Student: The target is octanoyltransferase from Candidatus Karelsulcia muelleri: MVKQQPIFYIKDFGCTDFLGLWNIQKQILNLKIKVLNKKYNFILVLEHNNVYTFGTSTKCSNFFRFSNNKTFKKIKIFKVDRGGKVTSHGPGQLVIYFILDLFLFNYDFNLYLRFLENIILITLLKNKIFAFRIINKSGIWVRNYNLFYKIGFIGIKIINYITKHGLALNINPDLNIFFSILTCGINNKNYCVTSIEKETEKSIKKKSFKTNLKNELCFFFNFIKL

The starting binder is a nanobody, numbered sequentially along its chain: QVQLVESGGGLVQAGGSLRLSCAVSGRTLDDAVVGWFRQAPGKEREFVAGIIGRLNLTYVADSAKGRFTISRDNAKNSVYLQMDSLKPEDTALYYCAALRRGVFPGFTSEDLYDYWGQGTQVTVSS

What is the site like?

Tutor: The target offers hydrophobic helix residues, including Leu104, Leu111, Phe115, Phe219 and Phe220, alongside polar ones such as Gln5, Asn106, Asp108 and Glu216. The binder meets them with its CDR2 and CDR3 loops. Every structure and binding outcome here is predicted; none is measured.

Student: With the starting binder as the reference, would F104P be preferred?

Tutor: No, the reference is predicted to bind better. In CDR3, Phe104 rests against target Phe220 and shares a backbone hydrogen bond with it. Proline has neither an aromatic ring nor a backbone NH, which may matter, but the variant cannot be placed reliably.

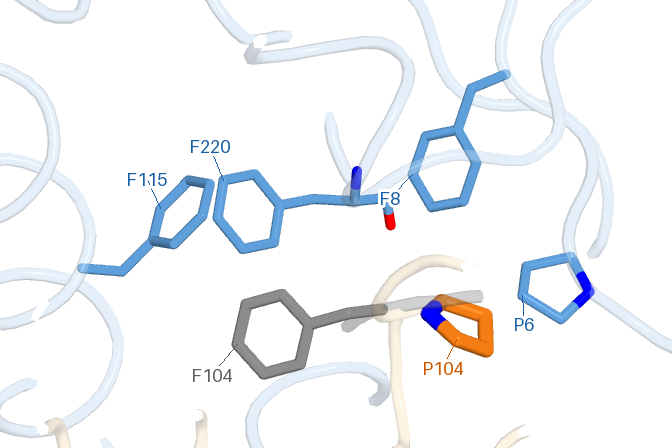
F104P laid onto the earlier pose, with the old side chain gray, the new one orange, and target Pro6, Phe8, Phe115 and Phe220 blue. Here and below, any dashes link polar atoms that lie close in one sampled model; the discussion ignores those that don't recur across predictions.

Student: Is R54M a better binder?

Tutor: No, it is predicted to be far poorer. Arg54 in CDR2 forms a salt bridge with target Glu216 and lies against Phe219 and Phe220, despite the like charge of nearby Lys126. Methionine cannot form that bridge, a plausible cause, though its pose is uncertain.

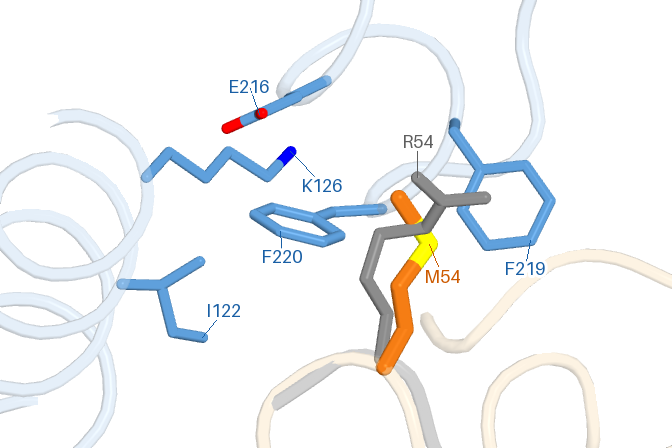
R54M with target Lys126, Glu216, Phe219 and Phe220.

Student: Does L112Q reduce binding?

Tutor: No, it increases predicted binding and becomes the reference. Leu112 in CDR3 only grazes target Gln5 and Pro6. Glutamine makes no lasting contact here, while binder Leu55 gains one with target Ile119. A polar residue may suit this edge, but the contacts leave the gain largely unexplained.

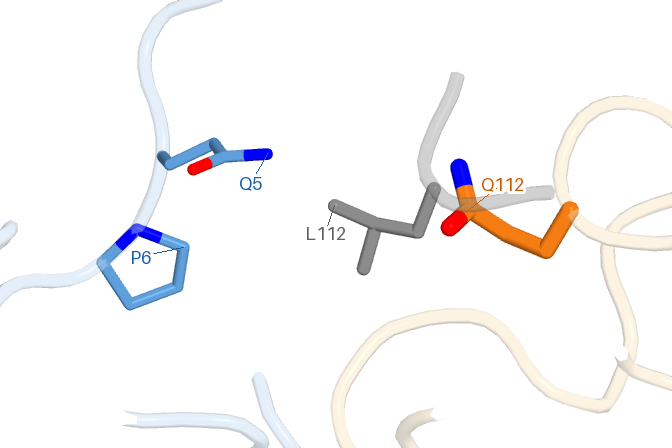
L112Q with target Gln5 and Pro6.

Student: How would you characterise T108D?

Tutor: Very unfavourable, by prediction. Both residues at this CDR3 position hydrogen-bond to target Asn106, but the pose shifts. Binder Tyr59 loses its hydrogen bond to target Asp108, and binder Val103 its backbone bond to target Phe220. The added negative charge may sit poorly near that target aspartate.

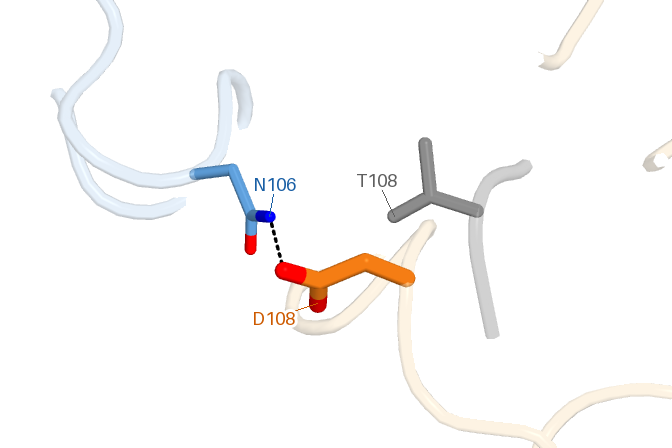
T108D with target Asn106.

Student: Should G106L be avoided?

Tutor: No, it boosts predicted binding and joins L112Q in the reference. Gly106 in CDR3 has no stable contact, whereas leucine reaches target Phe103 and Leu104, probably covering spare hydrophobic surface. Binder Leu57 also settles against target Leu111 and Phe115. The gain comes despite losing the same hydrogen bonds from binder Tyr59 and Val103.

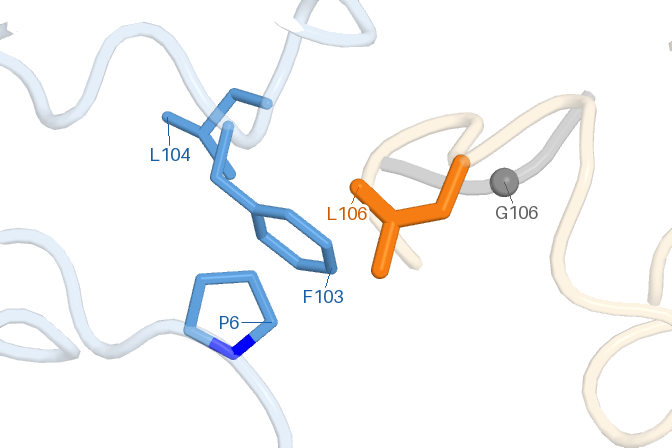
G106L with target Pro6, Phe103 and Leu104.

Student: Would P105L strengthen the grip?

Tutor: No, the modelled grip weakens. Pro105 in CDR3 just brushes the target, while leucine contacts target Phe8, Leu104, Phe105 and Phe221. However, binder Phe104 loses target Phe8 and Leu104. Leucine may compete with its neighbour, or proline may hold the loop in shape.

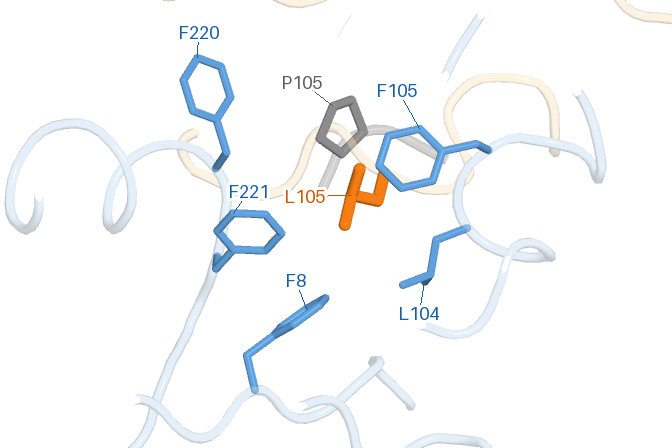
P105L with target Phe8, Leu104, Phe105 and Phe221.

Student: Would F104L be preferred over the reference?

Tutor: No, the reference is predicted to bind far better. Binder Phe104 now nestles among target Phe8, Leu104, Phe105, Phe115, Phe220 and Phe221. Leucine makes a backbone bond to target Phe220 but misses Phe8, Leu104 and Phe105. This pocket seems to need a broad aromatic ring.

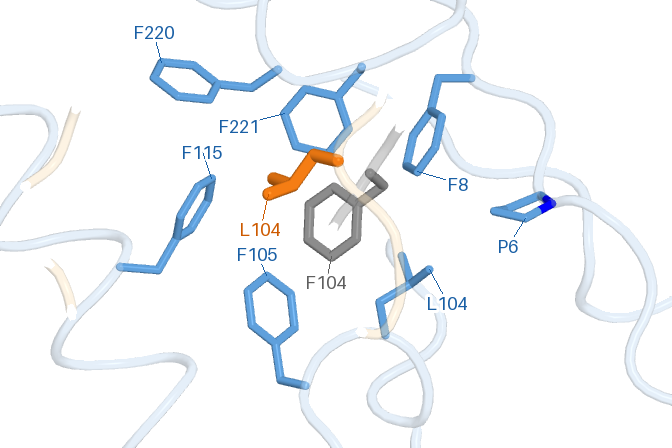
F104L with target Phe8, Leu104, Phe105, Phe115, Phe220 and Phe221.

Student: Is V103G a better binder?

Tutor: No, it is predicted to be poorer. Valine and glycine both merely skim the target from CDR3, but binder Arg54 loses target Phe220 and binder Phe104 loses target Phe115. Glycine's flexibility may loosen the loop.

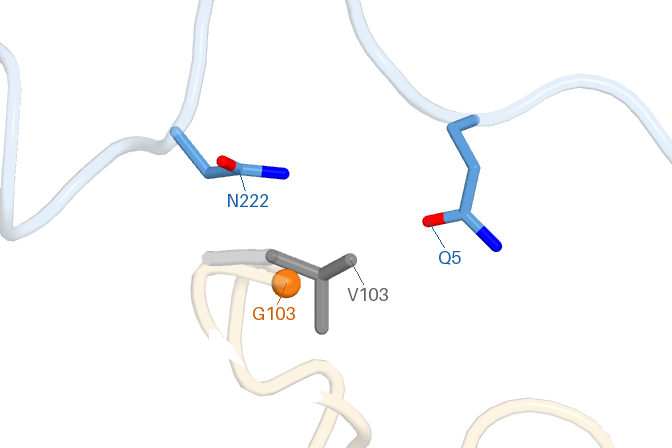
V103G with target Gln5 and Asn222.

Student: Does L57P reduce binding?

Tutor: Yes, sharply in the prediction. Leu57 in CDR2 lies along target Leu111, Arg114 and Phe115. Proline probably lacks that reach and may distort the backbone, though no dependable pose emerges.

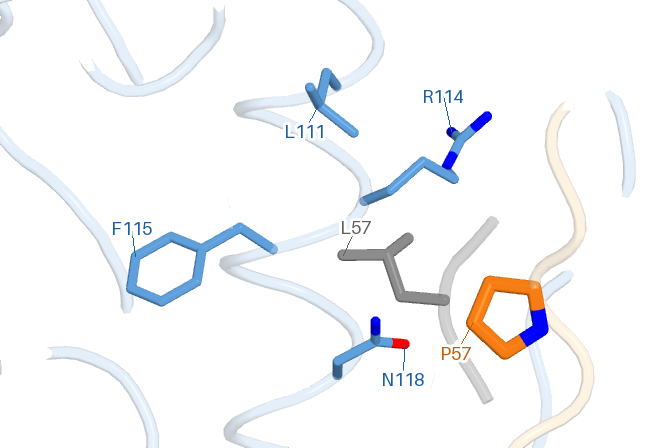
L57P with target Leu111, Arg114, Phe115 and Asn118.

Student: What is the effect of F104S?

Tutor: Predicted binding suffers greatly. Of the pocket that phenylalanine fills, serine only grazes target Phe220. Binder Val103 and Pro105 pick up contacts, but these apparently cannot make up for a small polar group facing a hydrophobic hollow.

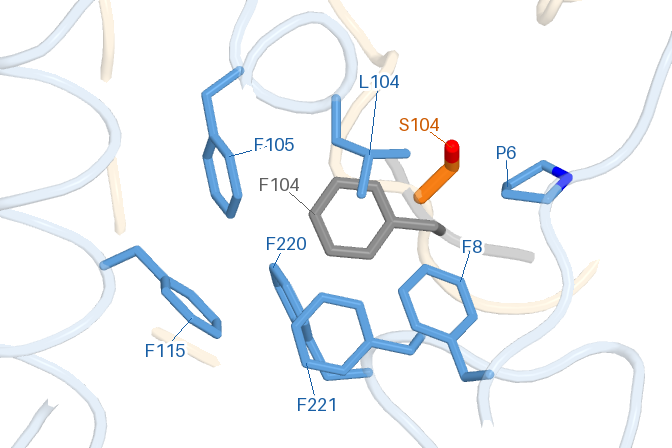
F104S with target Phe8, Phe115, Phe220 and neighbouring residues.

Student: Should D111W be avoided?

Tutor: Yes, predicted binding drops. Asp111 in CDR3 makes slight contact with target Lys3. Tryptophan leans on that lysine more fully, but gives up a negative charge that may complement it. Binder Tyr59 also loses its packing against target Asn106.

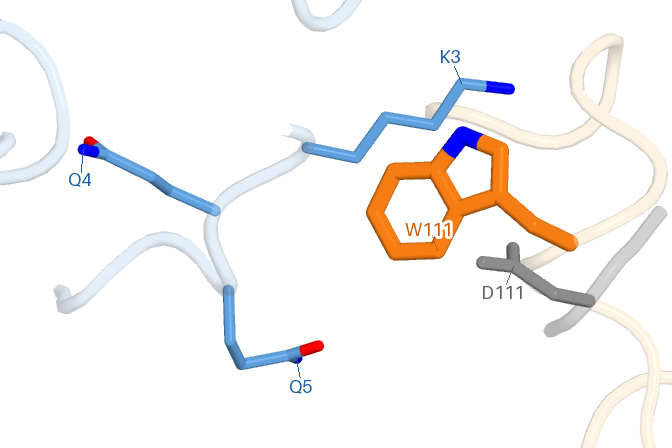
D111W with target Lys3, Gln4 and Gln5.

Student: Would Y59W strengthen the grip?

Tutor: No, it is expected to weaken it. Tyr59 in CDR2 hydrogen-bonds to target Asn106 and rests against Asn106, Asp108 and Leu111. Tryptophan keeps only Leu111, so tyrosine's size and hydroxyl seem to suit this partly polar patch.

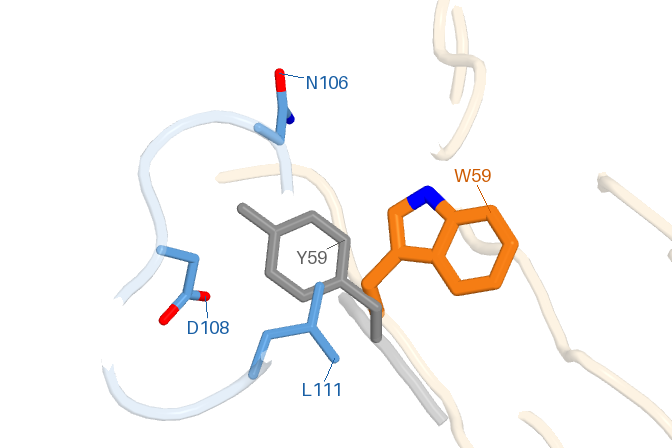
Y59W with target Asn106, Asp108 and Leu111.

Student: Would V103I be preferred?

Tutor: No, the predictions favor the reference. Like valine, isoleucine only brushes target Gln5 and Phe220, but binder Phe104 loses target Phe8 and Leu104. Since both smaller and larger residues disturb that neighbour, valine may help position it.

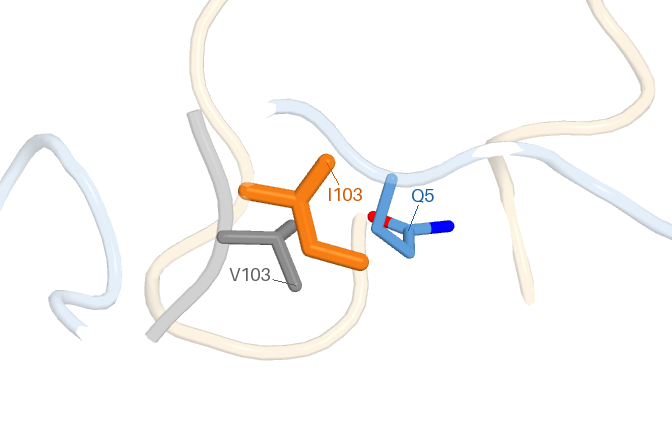
V103I with target Gln5.

Student: Is R101F a better binder?

Tutor: No, it is modelled as poorer. Neither residue keeps a contact with the target from this CDR3 position, and binder Tyr59 even regains its hydrogen bond to target Asp108. The contacts do not explain the loss.

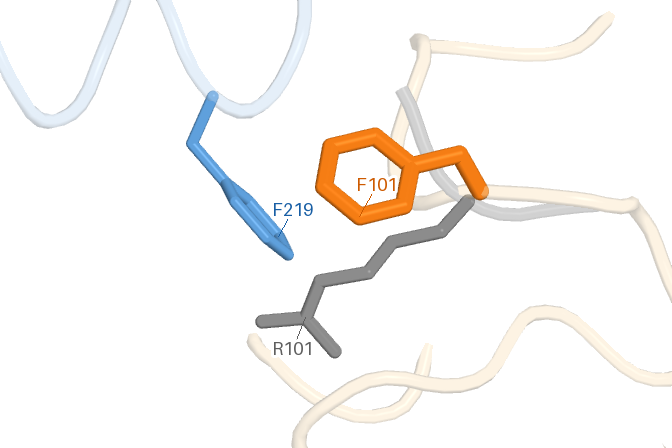
R101F with target Phe219.

Student: Does L57I reduce binding?

Tutor: Yes, the predicted loss is large. Isoleucine keeps target Arg114 and touches Asn118, but loses Leu111 and Phe115. It branches closer to the backbone than leucine, so shape seems to matter here as well as hydrophobicity.

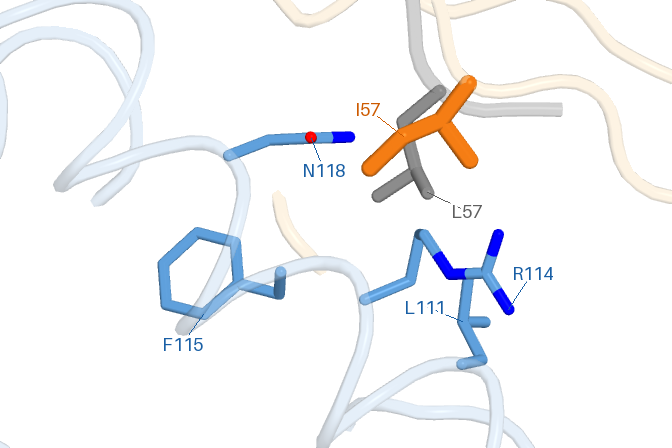
L57I with target Leu111, Arg114, Phe115 and Asn118.

Student: How would you characterise R54W?

Tutor: Strongly unfavourable in the prediction. Tryptophan might seem suited to target Phe219 and Phe220, but like methionine it cannot form arginine's salt bridge with target Glu216. That suggests the charge matters, although the pose is again unresolved.

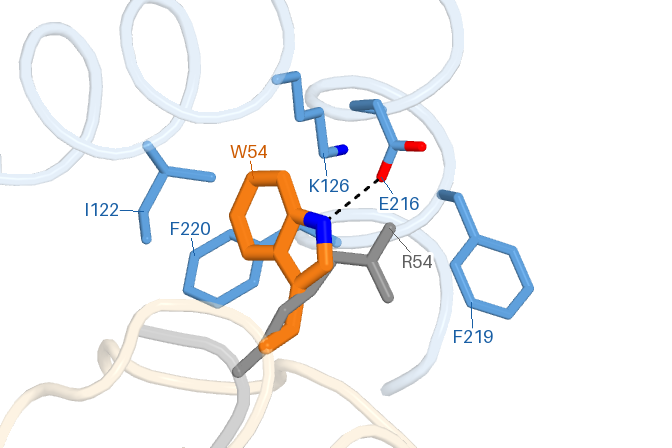
R54W with target Lys126, Glu216, Phe219 and Phe220.

Student: Should Q112Y be avoided?

Tutor: Yes, predicted binding falls steeply. In the current reference, Gln112 hydrogen-bonds to target Gln5. Tyrosine instead lies against Gln5 and bonds to the target's Gln4 backbone, while binder Leu57 loses target Phe115. With leucine also trailing glutamine, this edge appears to prefer a slender polar side chain.

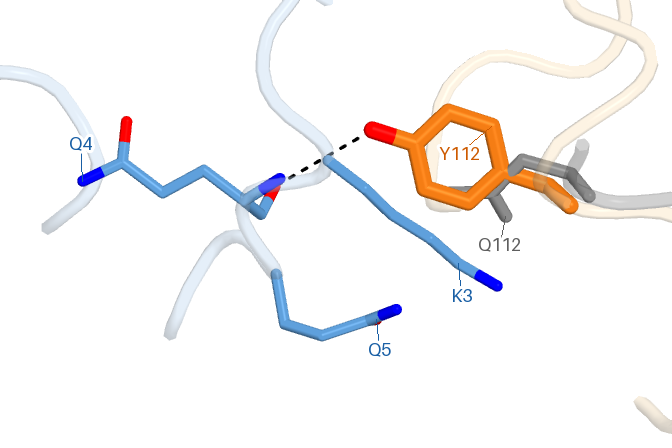
Q112Y with target Lys3, Gln4 and Gln5.

Student: Which design is best overall?

Tutor: G106L+L112Q, predicted to bind far better than the start, with moderate confidence in its interface: QVQLVESGGGLVQAGGSLRLSCAVSGRTLDDAVVGWFRQAPGKEREFVAGIIGRLNLTYVADSAKGRFTISRDNAKNSVYLQMDSLKPEDTALYYCAALRRGVFPLFTSEDQYDYWGQGTQVTVSS

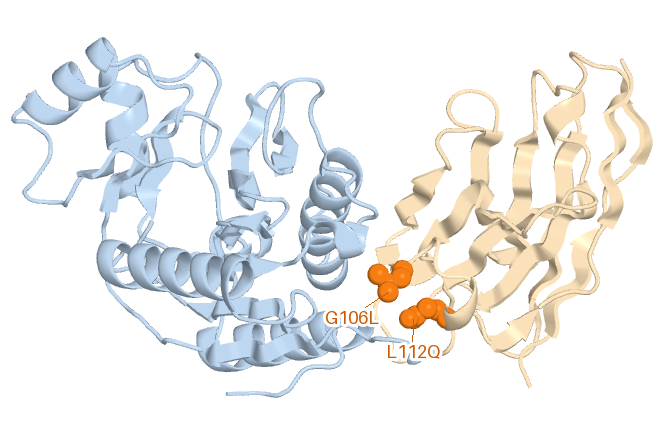
The final complex, with the target pale blue, the binder pale orange and the side chains at 106 and 112 as orange spheres.

Student: What does this target want from a binder?

Tutor: The predictions favor a well-fitted hydrophobic centre: binder Phe104 in the aromatic pocket, Leu57 against target Leu111 and Phe115, and Leu106 against target Phe103 and Leu104. Binder Ile52, Leu55 and Phe107 add packing, and Lys65 pairs with target Asp108, though none of these is varied.

Around that centre, they favor polar partners: binder Arg54 for target Glu216, Tyr59 for target Asn106, and Gln112 for target Gln5. They also favor keeping binder Arg101, Val103, Pro105, Thr108 and Asp111.

In the binder, they argue against losing the ring at 104 or the charge at 54, reshaping 57, placing aspartate at 108, and putting larger aromatics at 59, 101, 111 or 112. An added contact is no guarantee of better predicted binding, especially when it disturbs Phe104 or Leu57.